# Tuning a minibinder against a putative zinc protease

The target was a putative Zn-dependent protease with an MMP-like domain.

Target sequence: MPVRSGDHPLSPAKSSPTSLWSDNPVAPSLDDFAAVARAALDALPEPFRGLSQDVVLRVDDFADAETLEALGMEEPFELTGLYFGVDVGRRDEMGPAAEPSRIFLYRRPILDEWCERGDVGLSDLIAHVLIHEIGHHFGLTDDDIDRIEDD

Starting binder sequence: MSPEERRKAILRILKEGKPEDFAKDFLQIKNILIDSGGREASKAIKKFLKENGITFSQIKKDPKVADKVRDFLMELFA

Predicted starting complex, target first:
Amino acid sequence: MPVRSGDHPLSPAKSSPTSLWSDNPVAPSLDDFAAVARAALDALPEPFRGLSQDVVLRVDDFADAETLEALGMEEPFELTGLYFGVDVGRRDEMGPAAEPSRIFLYRRPILDEWCERGDVGLSDLIAHVLIHEIGHHFGLTDDDIDRIEDD
Amino acid sequence: MSPEERRKAILRILKEGKPEDFAKDFLQIKNILIDSGGREASKAIKKFLKENGITFSQIKKDPKVADKVRDFLMELFA
Repeated sequence: MPVRSGDHPLSPAKSSPTSLWSDNPVAPSLDDFAAVARAALDALPEPFRGLSQDVVLRVDDFADAETLEALGMEEPFELTGLYFGVDVGRRDEMGPAAEPSRIFLYRRPILDEWCERGDVGLSDLIAHVLIHEIGHHFGLTDDDIDRIEDD
Repeated sequence: MSPEERRKAILRILKEGKPEDFAKDFLQIKNILIDSGGREASKAIKKFLKENGITFSQIKKDPKVADKVRDFLMELFA
């Protein structure tokens, strides 16, 4: 199901021995984070699910130094996600041999923001990051994205 | 890591770190809080930085800003 801002990810009680970080003092491991991120990607609302259909998801603790330098970022916690690839409209021009688009999610920056927000579930925050990376990559404004997320 | 173990680790970093390395220590402290579930401390730190208009670039480049942040952290975890 698409997740909406303000809902707890486990609002109907579900077992969370699989290391979700709602009331657990231990942060999700990289593997746990990747599983939550995959589920969030698969559950995105349209149009983001369609826009991400062929996207390869990568999860790392931080962007590497080369990526941060290329983006002019001095603090590794600044970068929560990065979409690398061509716009959907341009894929017809690239043909079938084109490399798949990639979305990188950076675990520690996302967990840091999750600590700051305090009022959202981790799956909801990951979905928010995905929606904004996809949306901005394809030229959607924040108003466009907000309108869609309200559905 | 228990809240007390976290506090002691952070205070050790603050007390034993060299002033010129504080930006690195600051990031290490953020990682400790993330790993140990220190959400309230993380929120307090972000609130302090926001209220004082402090960026990470300033922490790296301005020793007076670095000292101000270090003093805040010393007080927060004391």

All structures and outcomes here are computational predictions, and none was confirmed by experiment.

## The charged contacts of helices 2, 3 and 4

The first design, p.Lys30Ile + p.Arg39Lys + p.Ser57Arg, scored far below the starting binder, which remained the parent sequence. In the parent, Lys30 on helix 2 formed salt bridges with target Glu75 and Asp112, Arg39 on helix 3 hydrogen-bonded to the backbone of target Trp114, and Ser57 on helix 4 bonded to target Glu74. The variant could not be placed reliably, but isoleucine cannot form salt bridges, which may have been part of the cost.

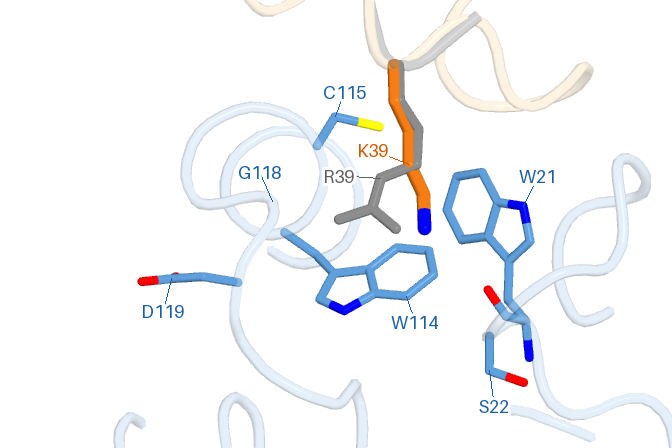
The p.Arg39Lys swap laid onto the parent's pose, with the old side chain gray, the new one orange and target residues, including Trp114 and Cys115, blue. The close-ups each come from a single predicted structure, whose polar contacts are dashed; only those that persist from model to model count as bonds in the text.

Predicted binding was much weaker with p.Asp35Thr + p.Lys43Glu + p.Phe56Asp. Binder Asp35 had paired with target Arg108, while Lys43 lay against target Glu116 and Phe56 against target Glu74 and Glu75. No dependable arrangement emerged, plausibly because the swaps removed a charge pair and put two acids beside acidic target residues.

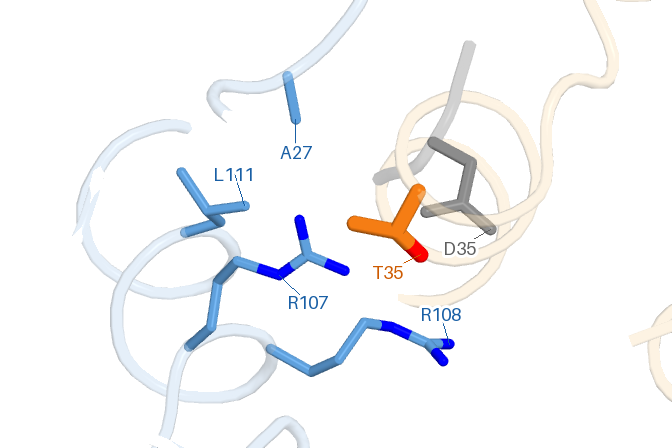
The p.Asp35Thr swap with target Ala27, Arg107, Arg108 and Leu111.

The combination p.Asp35Pro + p.Arg39His + p.Lys46Thr was predicted to be damaging. It gave up the Asp35 salt bridge and those from binder Lys46 to target Asp112 and Glu116. Proline also lacks the backbone hydrogen that helical bonding needs, so it may have disturbed helix 2, though the modelled complex was too uncertain to tell.

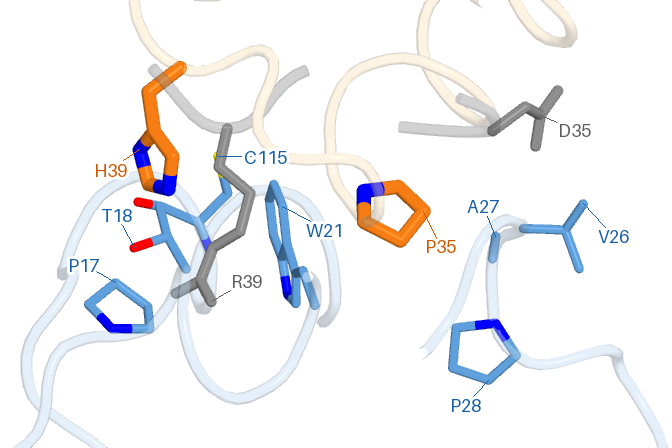
The p.Arg39His and p.Asp35Pro swaps with target Trp21, Val26, Ala27 and Cys115.

With p.Asp35Asn + p.Gly37Gln + p.Arg39Lys, the design scored far below the parent sequence. Gly37, in the binder loop between helices 2 and 3, had shared a backbone hydrogen bond with target Pro25. The new contacts were unresolved, but even the two conservative swaps changed the chemistry: asparagine offers target Arg108 no charge, and lysine has fewer ways to donate hydrogen bonds than arginine.

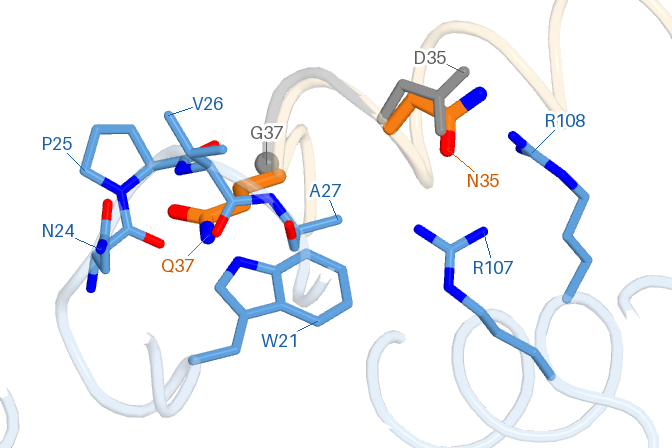
The p.Asp35Asn and p.Gly37Gln swaps laid onto the parent's pose, with target Pro25, Arg107 and Arg108.

Next, p.Asp35Gln + p.Lys43Glu + p.Lys61Asn made predicted binding much weaker. Neutral amides replaced the binder's charged partners for target Arg108 and Glu74, and position 43 took on the same charge as nearby target Glu116. Poorer charge matching is a reasonable inference, although there was no trustworthy pose to check it against.

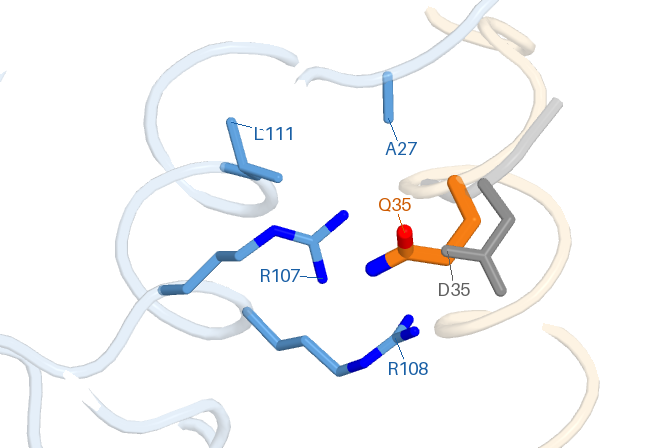
The p.Asp35Gln swap superimposed on the parent's pose, with target Arg107 and Arg108.

## The surface around target Leu111 and Cys115

The swaps p.Ile34Phe + p.Arg39Ser + p.Lys46Asn were predicted to be very damaging. Binder Ile34 had nestled against target Phe77, Leu111 and Asp112, where a rigid ring may have been too bulky. With the binder's position uncertain, the loss of the long, positive side chains at 39 and 46 is an equally good explanation.

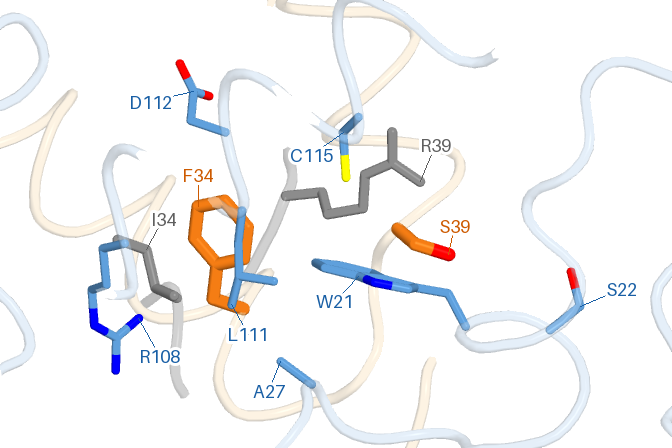
The p.Ile34Phe and p.Arg39Ser swaps with target Leu111, Asp112 and Cys115.

A design carrying p.Ile34Leu + p.Ser42Glu + p.Lys43Leu scored far below the parent sequence. Binder Ser42 had only grazed target Cys115, and Lys43 had rested on target Glu116. The variant found no convincing placement, perhaps because adding an acid and removing a lysine made helix 3 less suited to this acidic stretch.

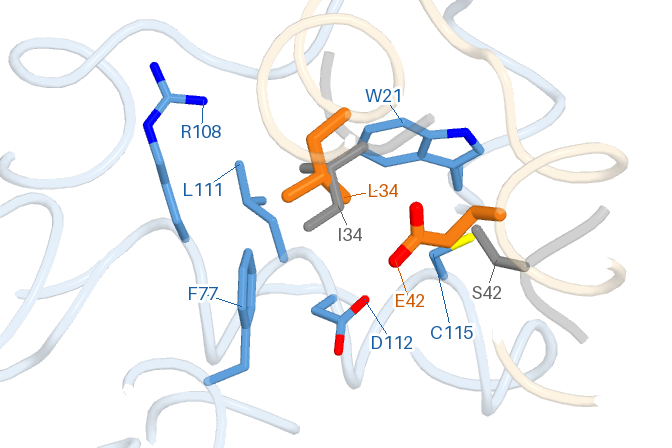
The p.Ile34Leu and p.Ser42Glu swaps with target Phe77, Leu111, Asp112 and Cys115.

For p.Asp35Leu + p.Arg39Leu + p.Lys46Glu, predicted binding was much weaker. Leucine side chains could reproduce neither the salt bridge to target Arg108 nor the hydrogen bond to target Trp114. The new geometry was unclear, but a glutamate at binder position 46 would be expected to repel target Asp112 and Glu116.

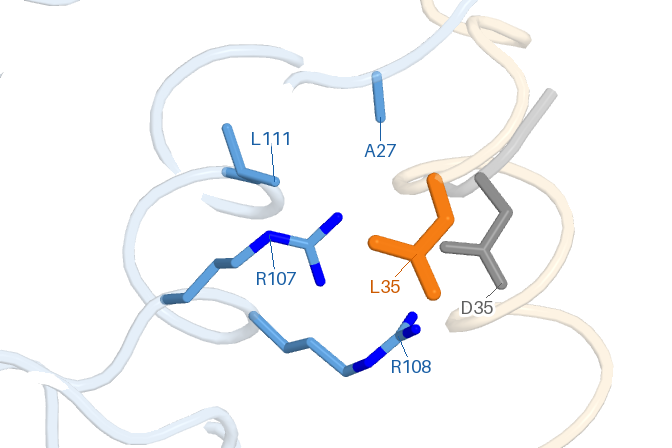
The p.Asp35Leu swap laid onto the parent's pose, with target Arg107, Arg108 and Leu111.

Combining p.Arg39Tyr + p.Lys60His + p.Lys61Val was predicted to be strongly damaging. Binder Arg39 had lain along target Trp114 and Cys115, while on helix 4 Lys60 brushed target Glu74 and Lys61 formed a salt bridge with it. All three swaps reduced the positive charge, a possible reason that the binder had no well-defined place on the target.

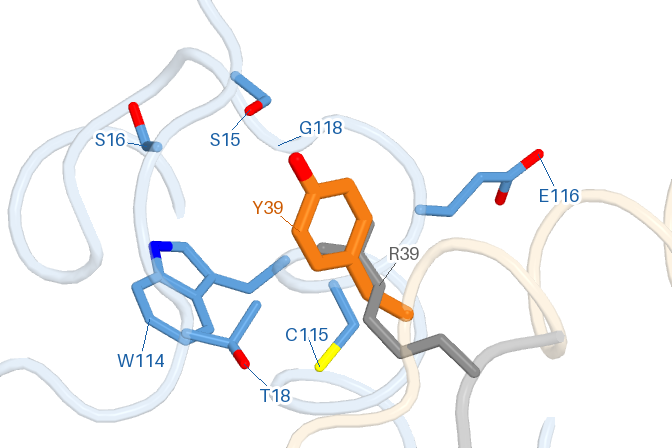
The p.Arg39Tyr swap with target Trp114, Cys115 and Glu116.

## Helix 2 and the target's Phe62, Phe77 and Arg108

The design p.Asn31Ile + p.Ile34Leu + p.Phe56Tyr scored far above the starting binder and became the parent sequence. Binder Asn31 had hydrogen-bonded to target Arg108. Ile31 gave up that bond but stayed against the arginine and also reached target Phe62. Leu34 kept the same neighbours as Ile34, while Tyr56 retained contact with target Glu75 but not Glu74.

Elsewhere, binder Asp35 gained a salt bridge to target Arg107, and Lys46 settled against target Asp112. Better nonpolar packing at position 31 is an attractive explanation, since isoleucine suits both an aromatic ring and the carbon stem of an arginine. The three swaps came together, however, so none can take the credit alone.

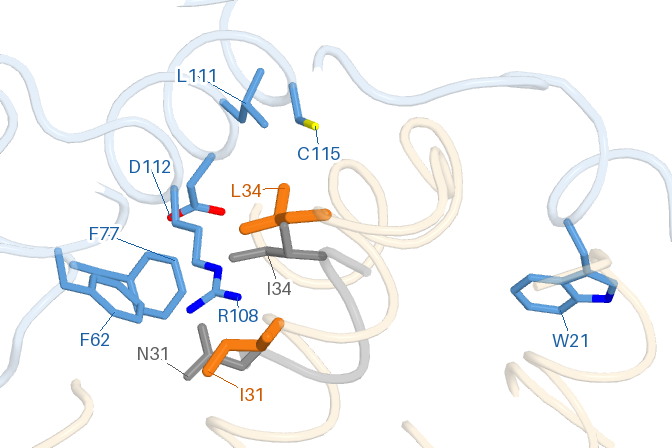
The p.Ile34Leu and p.Asn31Ile swaps with target Phe62, Phe77, Arg108 and Leu111.

On this new background, p.Lys30Val + p.Glu40Ser + p.Leu76Val gave much weaker predicted binding. Binder Lys30 had lain across target Phe77 and paired with target Asp112, Glu40 had sat by target Leu20 and the like-charged Asp23, and Leu76 had only skimmed target Trp21. The variant's contacts were uncertain, but losing the lysine's reach and charge may have outweighed any relief from repulsion at position 40.

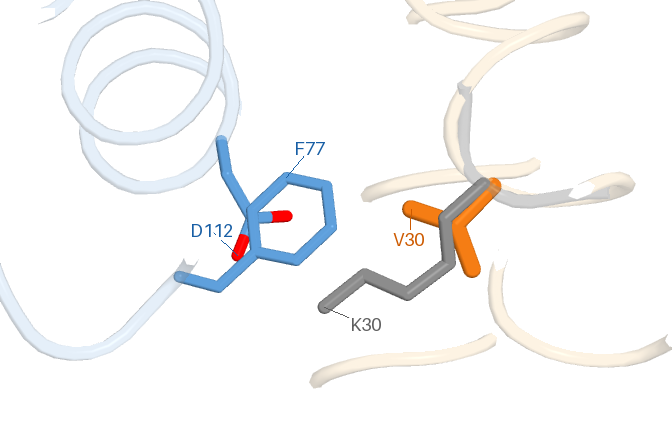
The p.Lys30Val swap overlaid on the parent's pose, with target Phe77 and Asp112.

The set p.Leu34Asn + p.Glu40Phe + p.Ser42Trp scored far below the parent sequence. A polar amide replaced the binder leucine that had touched target Phe77 and Leu111, and the largest side chain replaced a serine already against target Cys115. Lost nonpolar contact and crowding are both plausible, though no reliable complex was available to show either.

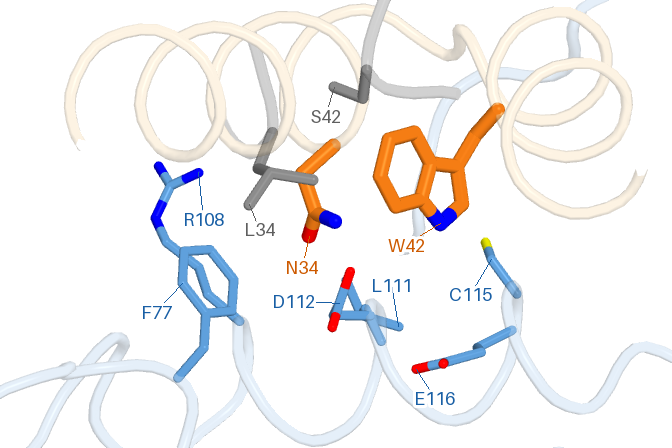
The p.Leu34Asn and p.Ser42Trp swaps with target Phe77, Leu111 and Cys115.

## Helix 1, the binder loop and the stretch around target Trp21

Together, p.Arg6Tyr + p.Lys30Leu + p.Arg39Gln were predicted to be very damaging. Arg6 on binder helix 1 had hydrogen-bonded to the backbone of target Trp21, as Arg39 did to that of target Trp114. Replacing both donors while removing the salt bridge to target Asp112 may explain why the binder could not be positioned with confidence.

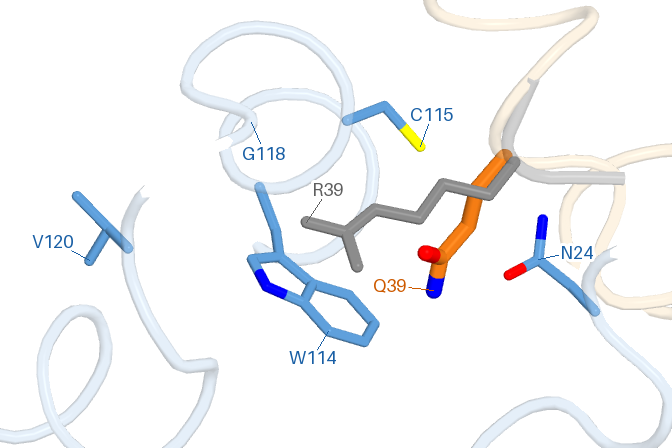
The p.Arg39Gln swap laid onto the parent's pose, with target Asn24, Trp114 and Cys115.

With p.Arg7Phe + p.Arg39Tyr + p.Tyr56Arg, the design scored below the parent sequence. Binder position 7 traded contact with target Trp21 for Pro17. Tyr39 touched target Ala27, Trp114 and Cys115 but lacked the arginine's hydrogen bond. Meanwhile, Arg56 gained a salt bridge to target Glu75, and binder Leu33 and Ser36 picked up contacts with target Trp21. The lost bond may have mattered, but this mix of gains and losses does not clearly explain the result.

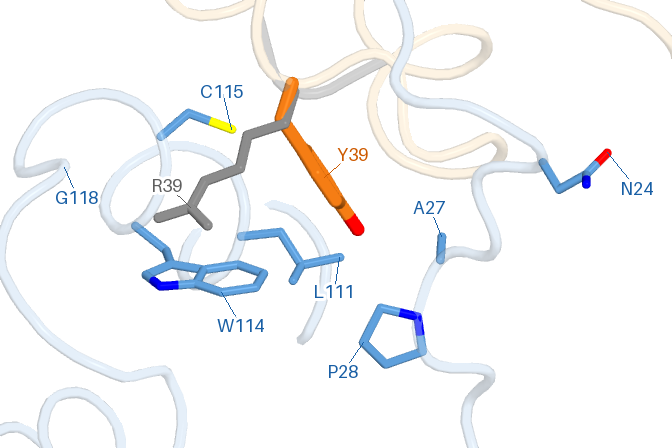
The p.Arg39Tyr swap with target Ala27, Trp114 and Cys115.

Predicted binding was stronger with p.Leu34Ile + p.Gly37Asn + p.Phe77Leu, and all three swaps entered the parent sequence. Binder Gly37 had made only glancing contact with target Asn24 and Ala27. Asn37 hydrogen-bonded to the backbone of target Trp21 and Asn24 and lay against Pro25, Val26 and Ala27. A short amide suits such a loop, where backbone groups are often free to take a partner.

The restored Ile34 added contact with target Arg108, while binder position 77 lost its hold on target Trp21. Binder Leu27 also reached target Glu75, Ile31 reached target Phe77, and Asp35 gained a backbone hydrogen bond with target Ala27. The loop contacts probably contributed, although Asn37 was not tested alone.

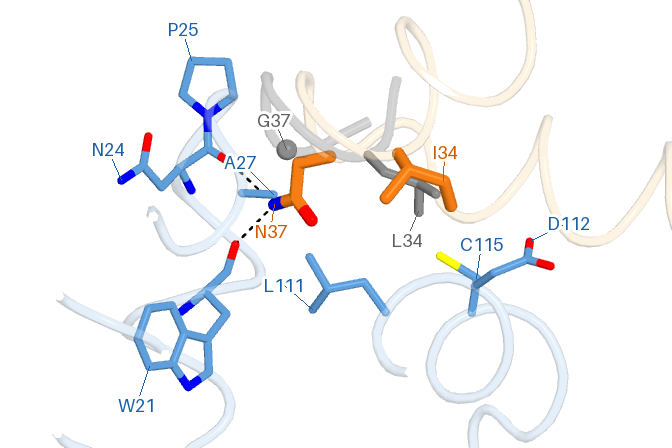
The p.Leu34Ile and p.Gly37Asn swaps with target Trp21, Asn24, Pro25 and Leu111.

The design p.Leu27Met + p.Asn37Gly + p.Arg39Lys scored below this parent sequence. Binder Met27 kept the leucine's contacts with target Glu75, Pro76 and Phe77, but Gly37 lost the loop hydrogen bonds, and Lys39 touched target Asn24 and Cys115 without bonding to Trp114. The binder shifted, bringing Arg6 onto target Trp21 and Glu40 onto target Leu20, while Asp35 lost its bond to target Ala27. Looser anchoring to the target's backbone is a likely cause.

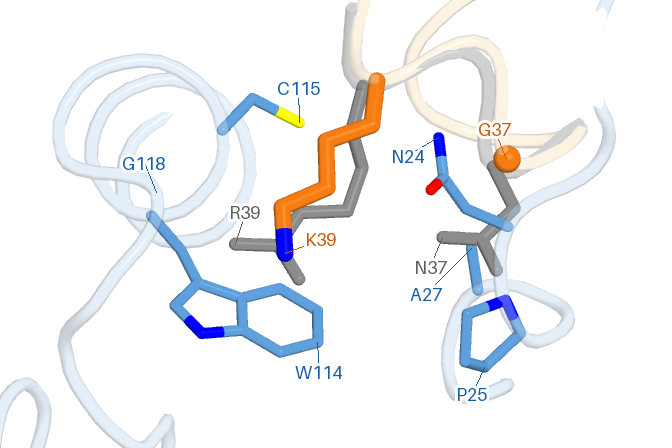
The p.Asn37Gly and p.Arg39Lys swaps, with the parent laid onto the new pose beside target Asn24, Pro25, Trp114 and Cys115.

Introducing p.Lys30Ile + p.Asn37Ser + p.Tyr56Arg made predicted binding much weaker. Isoleucine could not keep the salt bridge to target Asp112, and serine may have been too short to match the asparagine's loop bonds. Binder Tyr56 had rested on target Glu74 and Glu75, but the pose was too doubtful to show whether arginine paired with either.

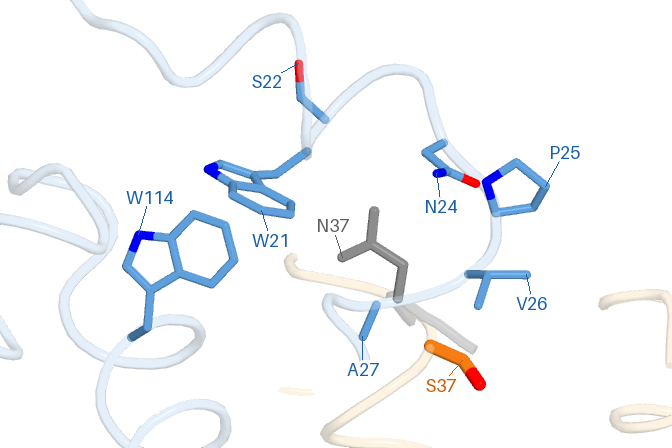
The p.Asn37Ser swap laid onto the parent's pose, with target Trp21, Asn24 and Pro25.

## The interface as a whole

The best design carried p.Asn31Ile + p.Gly37Asn + p.Phe56Tyr + p.Phe77Leu, with position 34 back at its original isoleucine. It scored far above the starting binder, and its interface was predicted with confidence.

Final binder sequence: MSPEERRKAILRILKEGKPEDFAKDFLQIKIILIDSNGREASKAIKKFLKENGITYSQIKKDPKVADKVRDFLMELLA

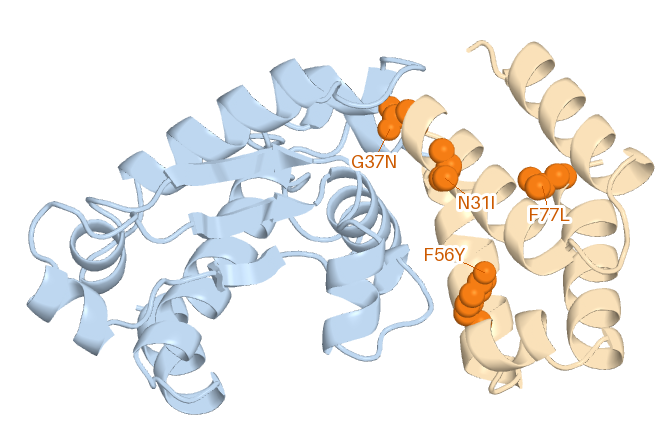
The whole final complex, with the target pale blue, the binder pale orange and side chains that differ from the start as orange spheres.

The predictions favored a nonpolar face on binder helix 2, with Leu27, Ile31 and isoleucine or leucine at 34 gathered around target Phe77. They also favored hydrogen bonds to the target's backbone, from Asn37 to target Trp21 and Asn24 and from Arg39 to target Trp114. Around this core, the preferred charges were complementary: binder Asp35 faced target Arg107 and Arg108, while Lys30, Lys46 and Lys50 covered the patch formed by target Asp112 and Glu116. On helix 4, Tyr56, Ser57 and Lys61 met target Glu74 with a ring, a hydrogen bond and a salt bridge.

Because every design combined swaps, the cautions are patterns rather than isolated effects. The predictions disfavored designs that replaced binder Lys30, Asp35, Arg39, Lys46 or Lys61, put an aromatic or polar residue at 34, enlarged Ser42, or set new acids against the target's acidic patches. They favored keeping that charged rim while extending aliphatic packing on helix 2 and offering the target's loop a short amide.